The target is an MchS3 family protein from Erwiniaceae.

Target sequence: MIRVALLLLVTSSSAHAMSLEEDLEKVTYFSWGNDGFIAQQSEGKRLYEKILSSEKSENLFLKIINSASATNESKLYAACGLSIINKNRIDEFVMARGFVTVLQGDILRKENFAGRIAKIKEKGCEG

Starting minibinder: DSPAEELEELAERILEAVNRVRRSLPPGADDSVRQTMPRILRAIDEISEDSTDEDLRRAIRRVLDEPKDPEVVERFRRAFAEAGIDLPPAQ

Modelled complex:
Amino acid sequence: MIRVALLLLVTSSSAHAMSLEEDLEKVTYFSWGNDGFIAQQSEGKRLYEKILSSEKSENLFLKIINSASATNESKLYAACGLSIINKNRIDEFVMARGFVTVLQGDILRKENFAGRIAKIKEKGCEG
Amino acid sequence: DSPAEELEELAERILEAVNRVRRSLPPGADDSVRQTMPRILRAIDEISEDSTDEDLRRAIRRVLDEPKDPEVVERFRRAFAEAGIDLPPAQ
């Protein structure tokens, strides 16, 4: 591996795991509005919007849904994106189990993961 | 109550304590709380059907033992105590 040119090319493909989807996979709460404590857009929503504007958005959201290491909360963001891009792909959540932490107003709450997915399929994420 | 229901109830009380800490801090006092809250939420997310209440309590204790502002640790410890959450001793 040549240190200058090949390192830039090779590390770009691997170390450019500054990939938006890998960062989104790590979020630990789902928020659609501003973070109530700071009144700022949440990190998860910010990453979601960048992915949504990508030409490969559908594939990236499907990657998150299928990722064993992705949090349930990140999969809510992916479902939001798919609800806009291709609603039928949300049905690939065959066995949504467990809970998600959601910021609603100024309060973190636990919700049923499958229940929140069902709401996203019906009404999207703007509600 | 089943063990799974008791674990869920513990997780809900932990979340209530987290919310109490979040709401008690002045605006802009957020560095260590911002770093601690996601770690607590991750511990809750990592429980499984085989996890016990003690597994969760131990995971929370490990989060609080990470180096951070002692005032933040004390705020979480107080909030957990007020919610009736006993944690194992510090390591």

All structures here were computed, and each effect on binding comes from a predicted interface, not a measurement.

## Step 1

Leu15→Val with Arg34→Phe was predicted to bind more loosely than the starting design, the first incumbent. Leu15, on the binder's first helix, had packed against the target's Thr101, Leu108, Arg109 and Lys110, while Arg34 had no stable contact. The variant could not be placed reliably. Valine may be too short for that patch, though neither mutation was tried alone.

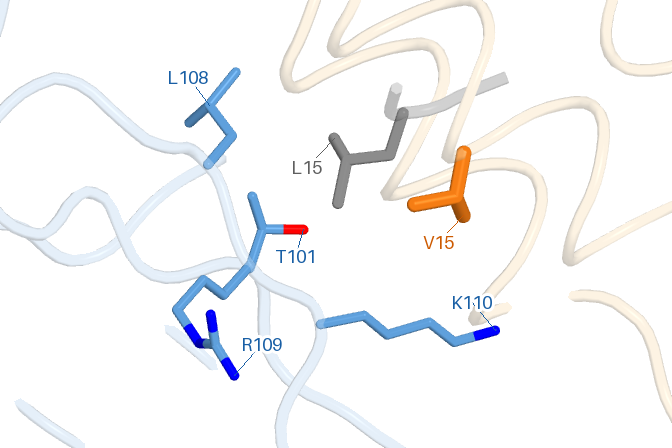
Leu15→Val beside target Thr101, Leu108, Arg109 and Lys110, with the old side chain gray, the new one orange and the target's residues blue. These views use one predicted model apiece and draw its polar contacts as dashes; the discussion ignores those that don't recur across predictions.

## Step 2

Introducing Arg13→Gln and Phe80→Leu left predicted binding essentially unchanged. Neither position held a contact before or after, although the binder's Arg22 stopped packing on target Leu108. The incumbent stayed.

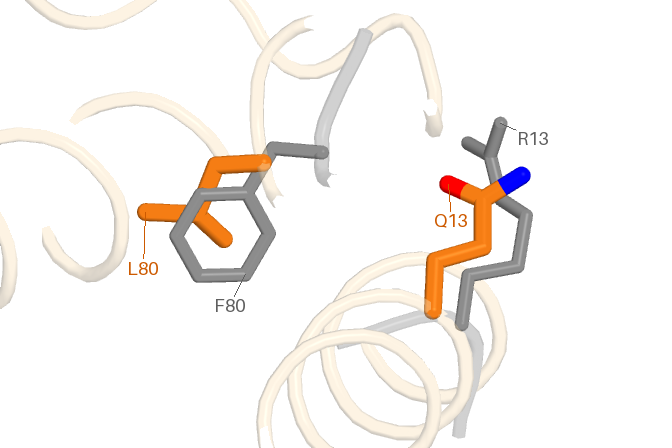
Arg13→Gln and Phe80→Leu, with no target residue near enough to draw.

## Step 3

The binder carrying Glu8→Phe and Glu12→Tyr was predicted to underperform the incumbent. These first-helix glutamates had rested against the target's Phe99 and Lys110, respectively, and with aromatics the binding mode became uncertain. Removing negative charge beside a lysine is a plausible cause.

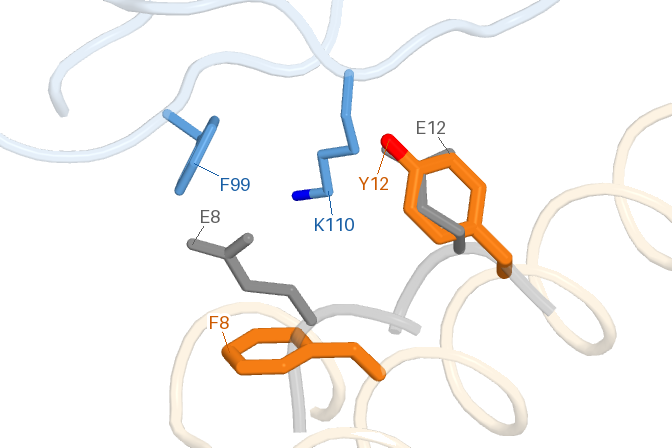
Glu8→Phe and Glu12→Tyr near target Phe99 and Lys110.

## Step 4

Asn19→Met, Arg22→Phe, Leu25→Trp and Asp30→Met were a predicted regression, with no dependable pose. Asn19 had hydrogen-bonded to the backbone of target Leu108. Arg22 had bonded to the backbone of target Asp106 and formed salt bridges with Asp35 and Asp106. In the binder's following loop, Leu25 had packed on target Phe37, which Asp30 grazed. Methionine and phenylalanine cannot replace those polar bonds, which may explain the loss.

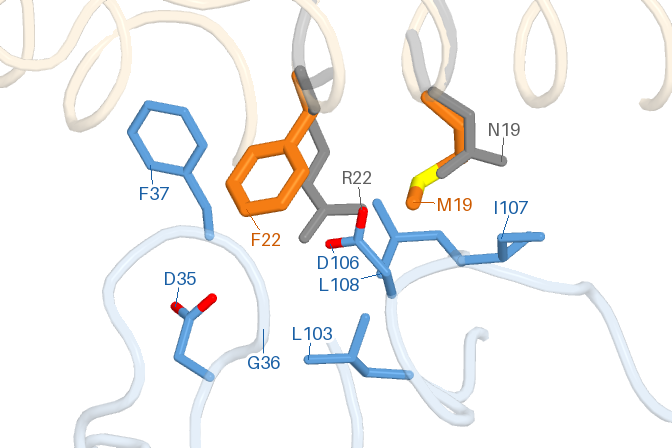
Asn19→Met and Arg22→Phe, overlaid on the earlier pose, near target Asp35, Phe37, Asp106 and Leu108.

## Step 5

For predicted binding, Ala11→Arg with Met37→Phe was detrimental. Ala11 had brushed target Lys110, and Met37, on the second helix, had packed on target Tyr29. The variant found no convincing placement. Arginine could repel the lysine, or the rigid ring could fit less well than flexible methionine.

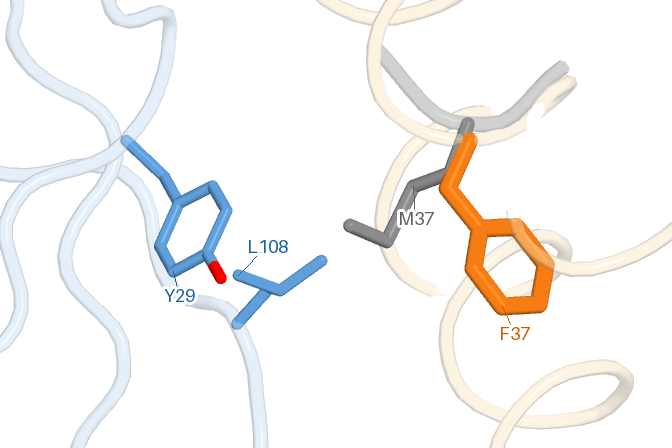
Met37→Phe, overlaid on the earlier pose, near target Tyr29 and Leu108.

## Step 6

With Ala29→Gly, Asp30→Thr, Leu41→Phe and Arg42→Leu, the binder ranked below the incumbent in predicted binding, and its pose was uncertain. Leu41, on the second helix, had made the substantial contacts, against the target's Thr28, Tyr29 and Thr101. Arg42 and Asp30 had only skimmed the target, and Ala29 had no stable contact. Crowding by phenylalanine is one possible reason.

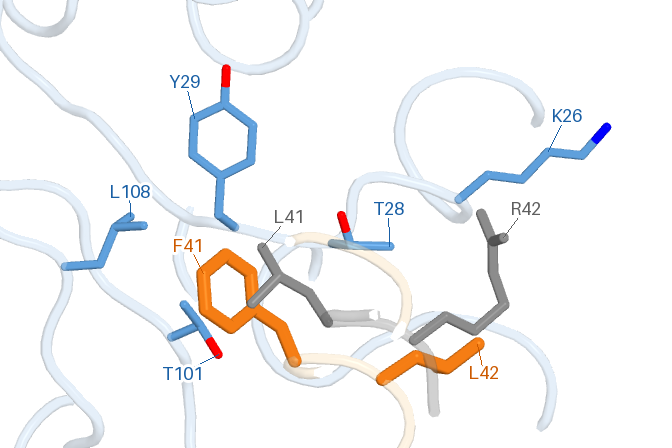
Leu41→Phe and Arg42→Leu near target Lys26, Thr28, Tyr29, Thr101 and Leu108.

## Step 7

Ile44→Leu with Ile85→Val was predicted to bind more tightly, and became the incumbent. The contacts don't explain why: Ile44 had grazed target Lys110, and neither new residue engaged the target consistently. Leucine generally suits a helix better than isoleucine, so it may have steadied the second helix.

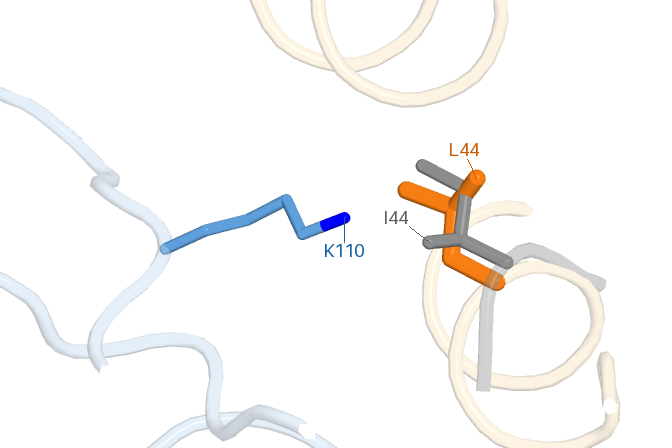
Ile44→Leu near target Lys110.

## Step 8

Introducing Glu8→Asp and Glu12→Asp improved predicted binding, and both were kept. Glu8 had by now only brushed the target's Phe99 and Lys110, while Glu12 packed on Lys110. Each aspartate formed a salt bridge with that lysine. Since the charge was unchanged, the shorter side chains presumably positioned their carboxylates better.

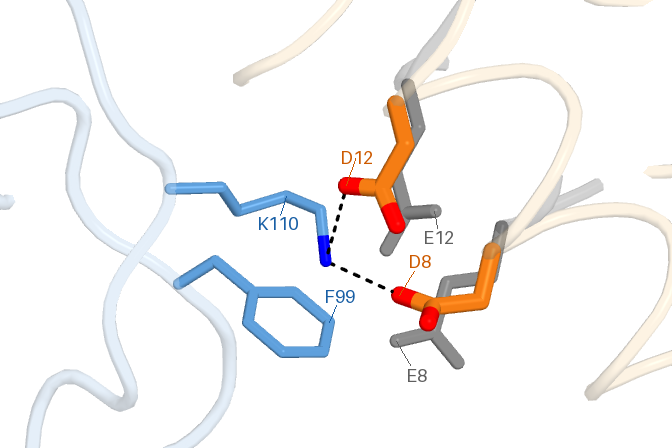
Glu8→Asp and Glu12→Asp near target Phe99 and Lys110.

## Step 9

The variant with Asp45→Ala, Ile47→Ala, Glu49→Pro and Glu74→Arg was predicted to outperform the incumbent and replaced it. Asp45, on the second helix, had sat near the like charge of target Glu73, whereas Ala45 packed on target Thr28. In the next loop, Pro49 gained packing against target Arg97. Positions 47 and 74 made no lasting contact.

Elsewhere, the binder's Ala11 settled on Phe99, Asp12 packed on Lys110 and Arg42 hydrogen-bonded to the backbone of Lys26, while Leu41 left Thr28. Relief of charge repulsion is a reasonable inference, but it was not isolated.

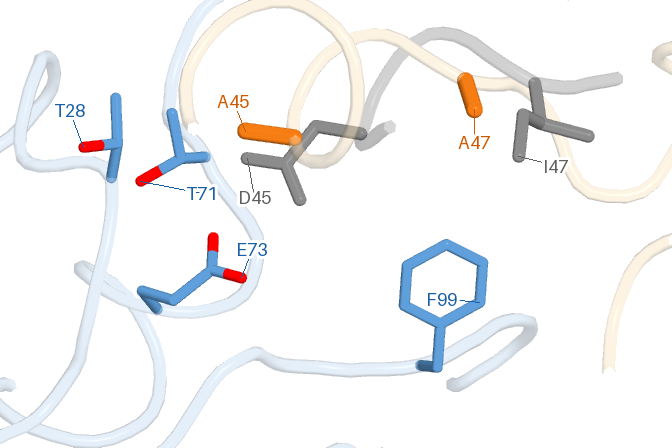
Asp45→Ala and Ile47→Ala near target Thr28, Thr71, Glu73 and Phe99.

## Step 10

Pro38→Glu with Asp53→Ala was a predicted improvement and was carried forward. Pro38, on the second helix, had only grazed target Thr28. Glu38 packed against it and formed a hydrogen bond, which a proline side chain cannot do. That may have helped, though an indirect effect from position 53, with no contact in either form, remains possible.

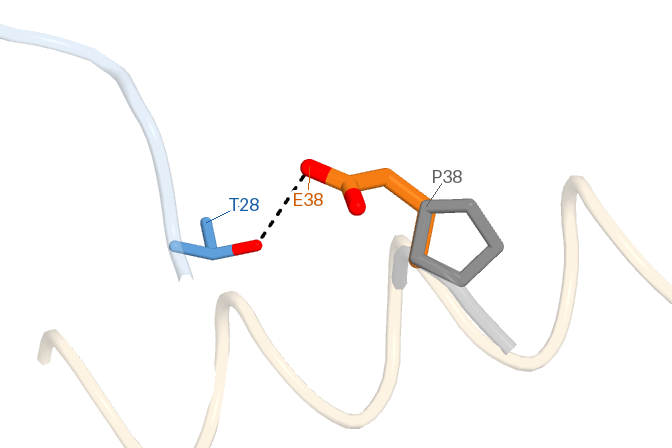
Pro38→Glu beside target Thr28.

## Step 11

For predicted binding, Asn19→Arg with Leu41→Gly was severely detrimental, leaving no reliable pose. Both original residues had packed on target Leu108, and Asn19 had also bonded to its backbone. Arginine may be too long to reproduce that bond, while glycine removes the hydrophobic side chain and tends to loosen a helix.

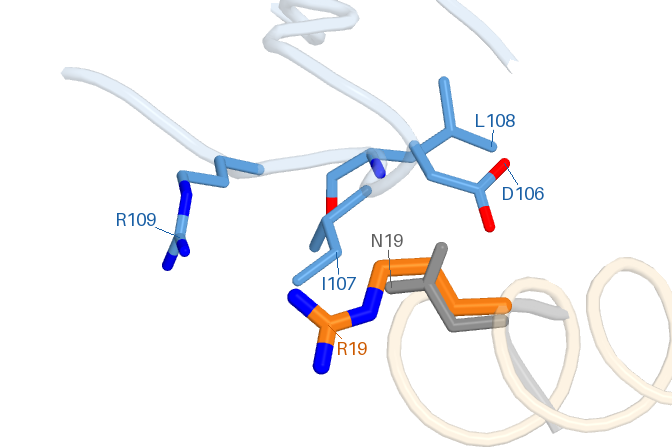
Asn19→Arg, overlaid on the earlier pose, near target Asp106, Ile107, Leu108 and Arg109.

## Step 12

With Asp12→Tyr and Leu44→Val, the binder was predicted to rank far below the incumbent. Tyr12 lost the salt bridge and packing with target Lys110, retaining only a glancing touch. Leu44 had come to pack on target Phe99, and Val44 still did, while the binder's Val18 gained packing on Leu108. The lost charge pair is the more obvious suspect, consistent with step 3.

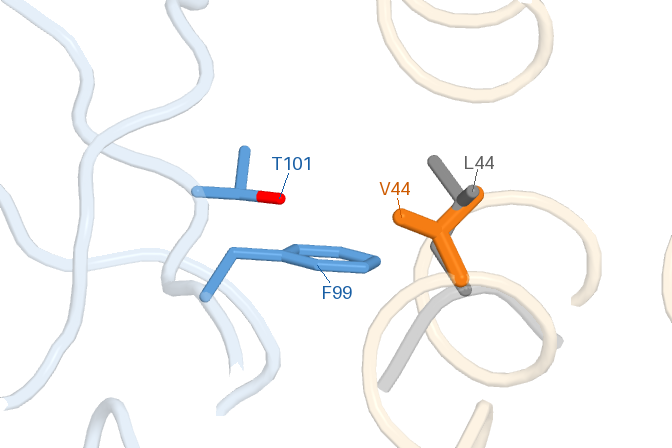
Leu44→Val near target Phe99 and Thr101.

## Step 13

Glu38→Gln with Ala45→Ile was predicted to bind more loosely than the incumbent. Gln38 lost the hydrogen bond to target Thr28 and only brushed it. Ile45 packed on the target's Thr28, Thr71 and Glu73, where alanine had been making only light contact, and the binder's Leu41 regained Thr28.

However, the binder's Ala11, Asp12 and Pro49 lost packing on Phe99, Lys110 and Gly98, respectively. The larger side chain may have gained local contact by levering other parts away.

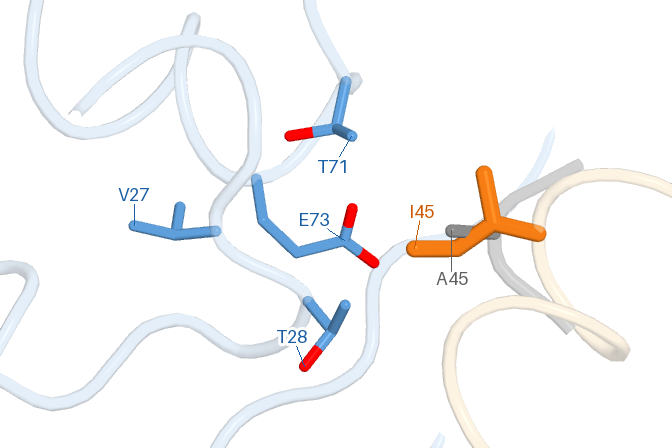
Ala45→Ile near target Val27, Thr28, Thr71 and Glu73.

## Step 14

Introducing Val18→Pro and Glu38→Ala made little difference to predicted binding, so the incumbent stayed. Position 18 remained peripheral, grazing target Leu108 and now Phe37 too. Ala38 lost contact with target Thr28. Meanwhile, the binder's Leu15 gained packing on Leu108, Met37 met target Ile38, and Arg22 shifted its packing from Leu108 to Phe37. The Glu38 hydrogen bond was apparently either dispensable or compensated for.

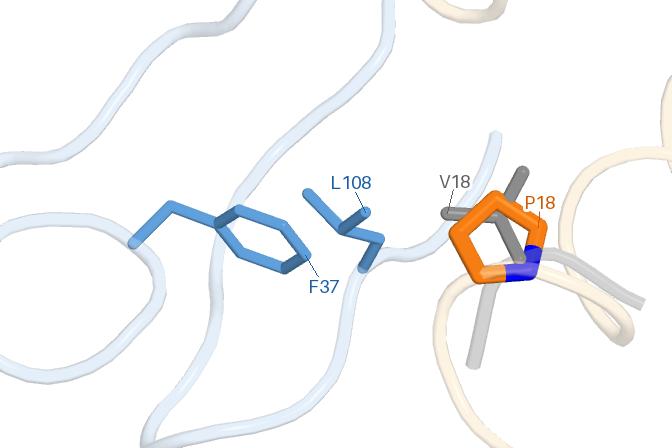
Val18→Pro near target Phe37 and Leu108.

## Step 15

The binder carrying Arg22→Lys and Leu44→Thr was predicted to underperform the incumbent by a wide margin, with no trustworthy pose. Arg22 had engaged both the backbone and carboxylate of target Asp106 and packed on Leu108. Lysine keeps the charge but lacks arginine's broad hydrogen-bonding group. Threonine also put a polar group where Leu44 had met target Phe99, so either mutation could be responsible.

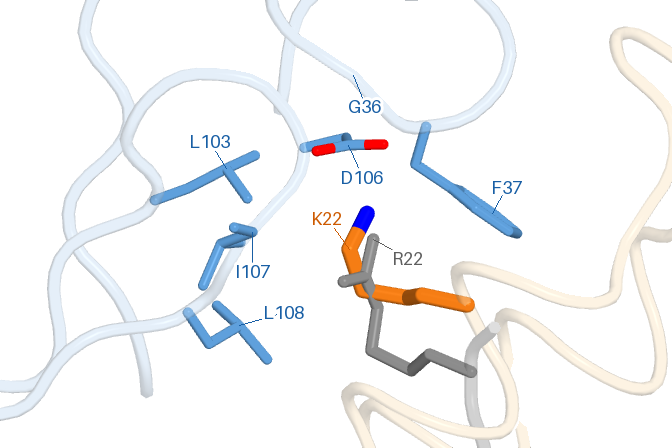
Arg22→Lys near target Phe37, Leu103, Asp106 and Leu108.

## Step 16

Ala11→Gly, Leu15→Tyr, Glu38→Ile and Pro49→Thr were a large predicted regression. Gly11 lost the packing on the target's Phe99 and Lys110, Ile38 only skimmed Thr28, and Thr49 gave up packing on Arg97 and Gly98 for a light touch on Arg97.

Tyr15 left target Arg109 but reached Phe99 and Leu108 and hydrogen-bonded to Thr101. The binder's Val18 and Arg22 also gained packing. Those additions seemingly could not offset the losses, and tyrosine itself cannot be judged separately.

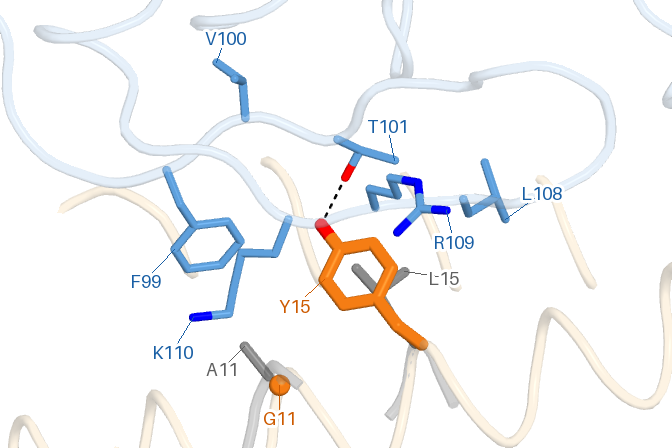
Leu15→Tyr and Ala11→Gly near target Phe99, Thr101, Leu108, Arg109 and Lys110.

## Step 17

For predicted binding, Arg34→Asp with Arg77→Glu was beneficial, and both were kept. Neither position, on the second and fourth helices, had a stable target contact before or after. The binder's Pro26 gained packing on target Phe37, while Pro49 lost Gly98. These shifts hardly explain the result, though a more negative binder might suit the target's basic Arg97, Arg109 and Lys110.

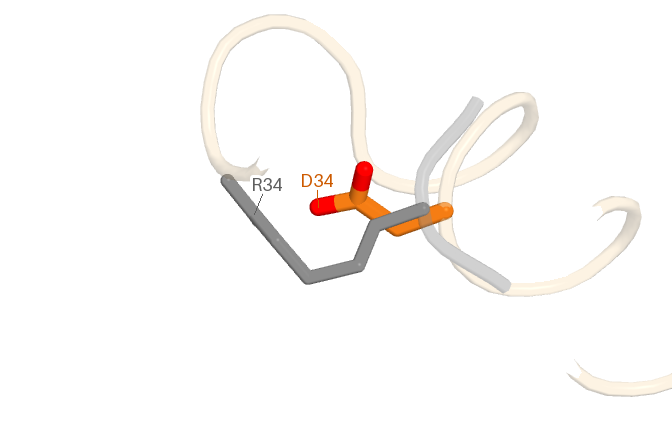
Arg34→Asp, with no target residue near enough to draw.

## The final design

The overall best combined the mutations from steps 7, 8, 9, 10 and 17. It was predicted to bind far better than the start, with a confidently modelled interface.

Final sequence: DSPAEELDELADRILEAVNRVRRSLPPGADDSVDQTMERILRALAEASPDSTAEDLRRAIRRVLDEPKDPEVVRRFERAFAEAGVDLPPAQ

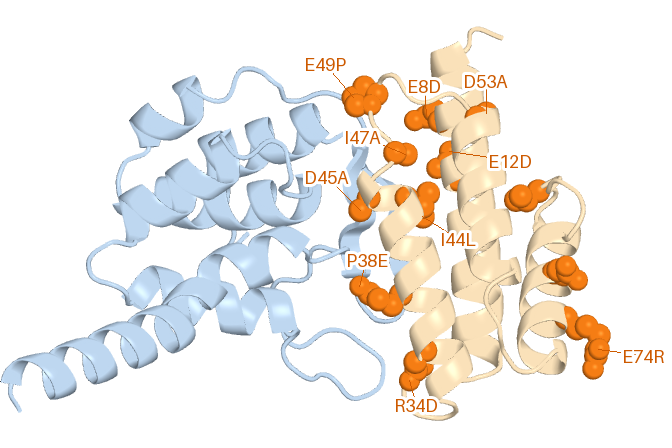
The final complex, with the target pale blue, the binder pale orange and side chains that differ from the start as orange spheres.

The predictions favor short acidic side chains at binder positions 8 and 12, paired with target Lys110. Around the target's Phe99, Thr101 and Leu108, they favor modest hydrophobic residues: Ala11, Leu15, Leu41 and Leu44. Asn19 supplies a hydrogen bond to the Leu108 backbone. Arg22 also looks worth keeping, although the final model retained only its packing on Leu108.

Toward the edges, the models favor small, uncharged Ala45 against target Thr28 and Thr71, Arg42 bonding to the Lys26 backbone, and Glu38 as a useful but apparently replaceable partner for Thr28. The binder's Pro26 and Pro27 cover target Phe37, while Pro49 and Asp50 meet Arg97 through packing and a salt bridge.

The predictions argue against aromatics replacing the acids near Lys110, an acid facing Glu73, extra bulk at position 45, and glycine at the helical packing positions. Because mutations always came in groups, each of these preferences remains an inference.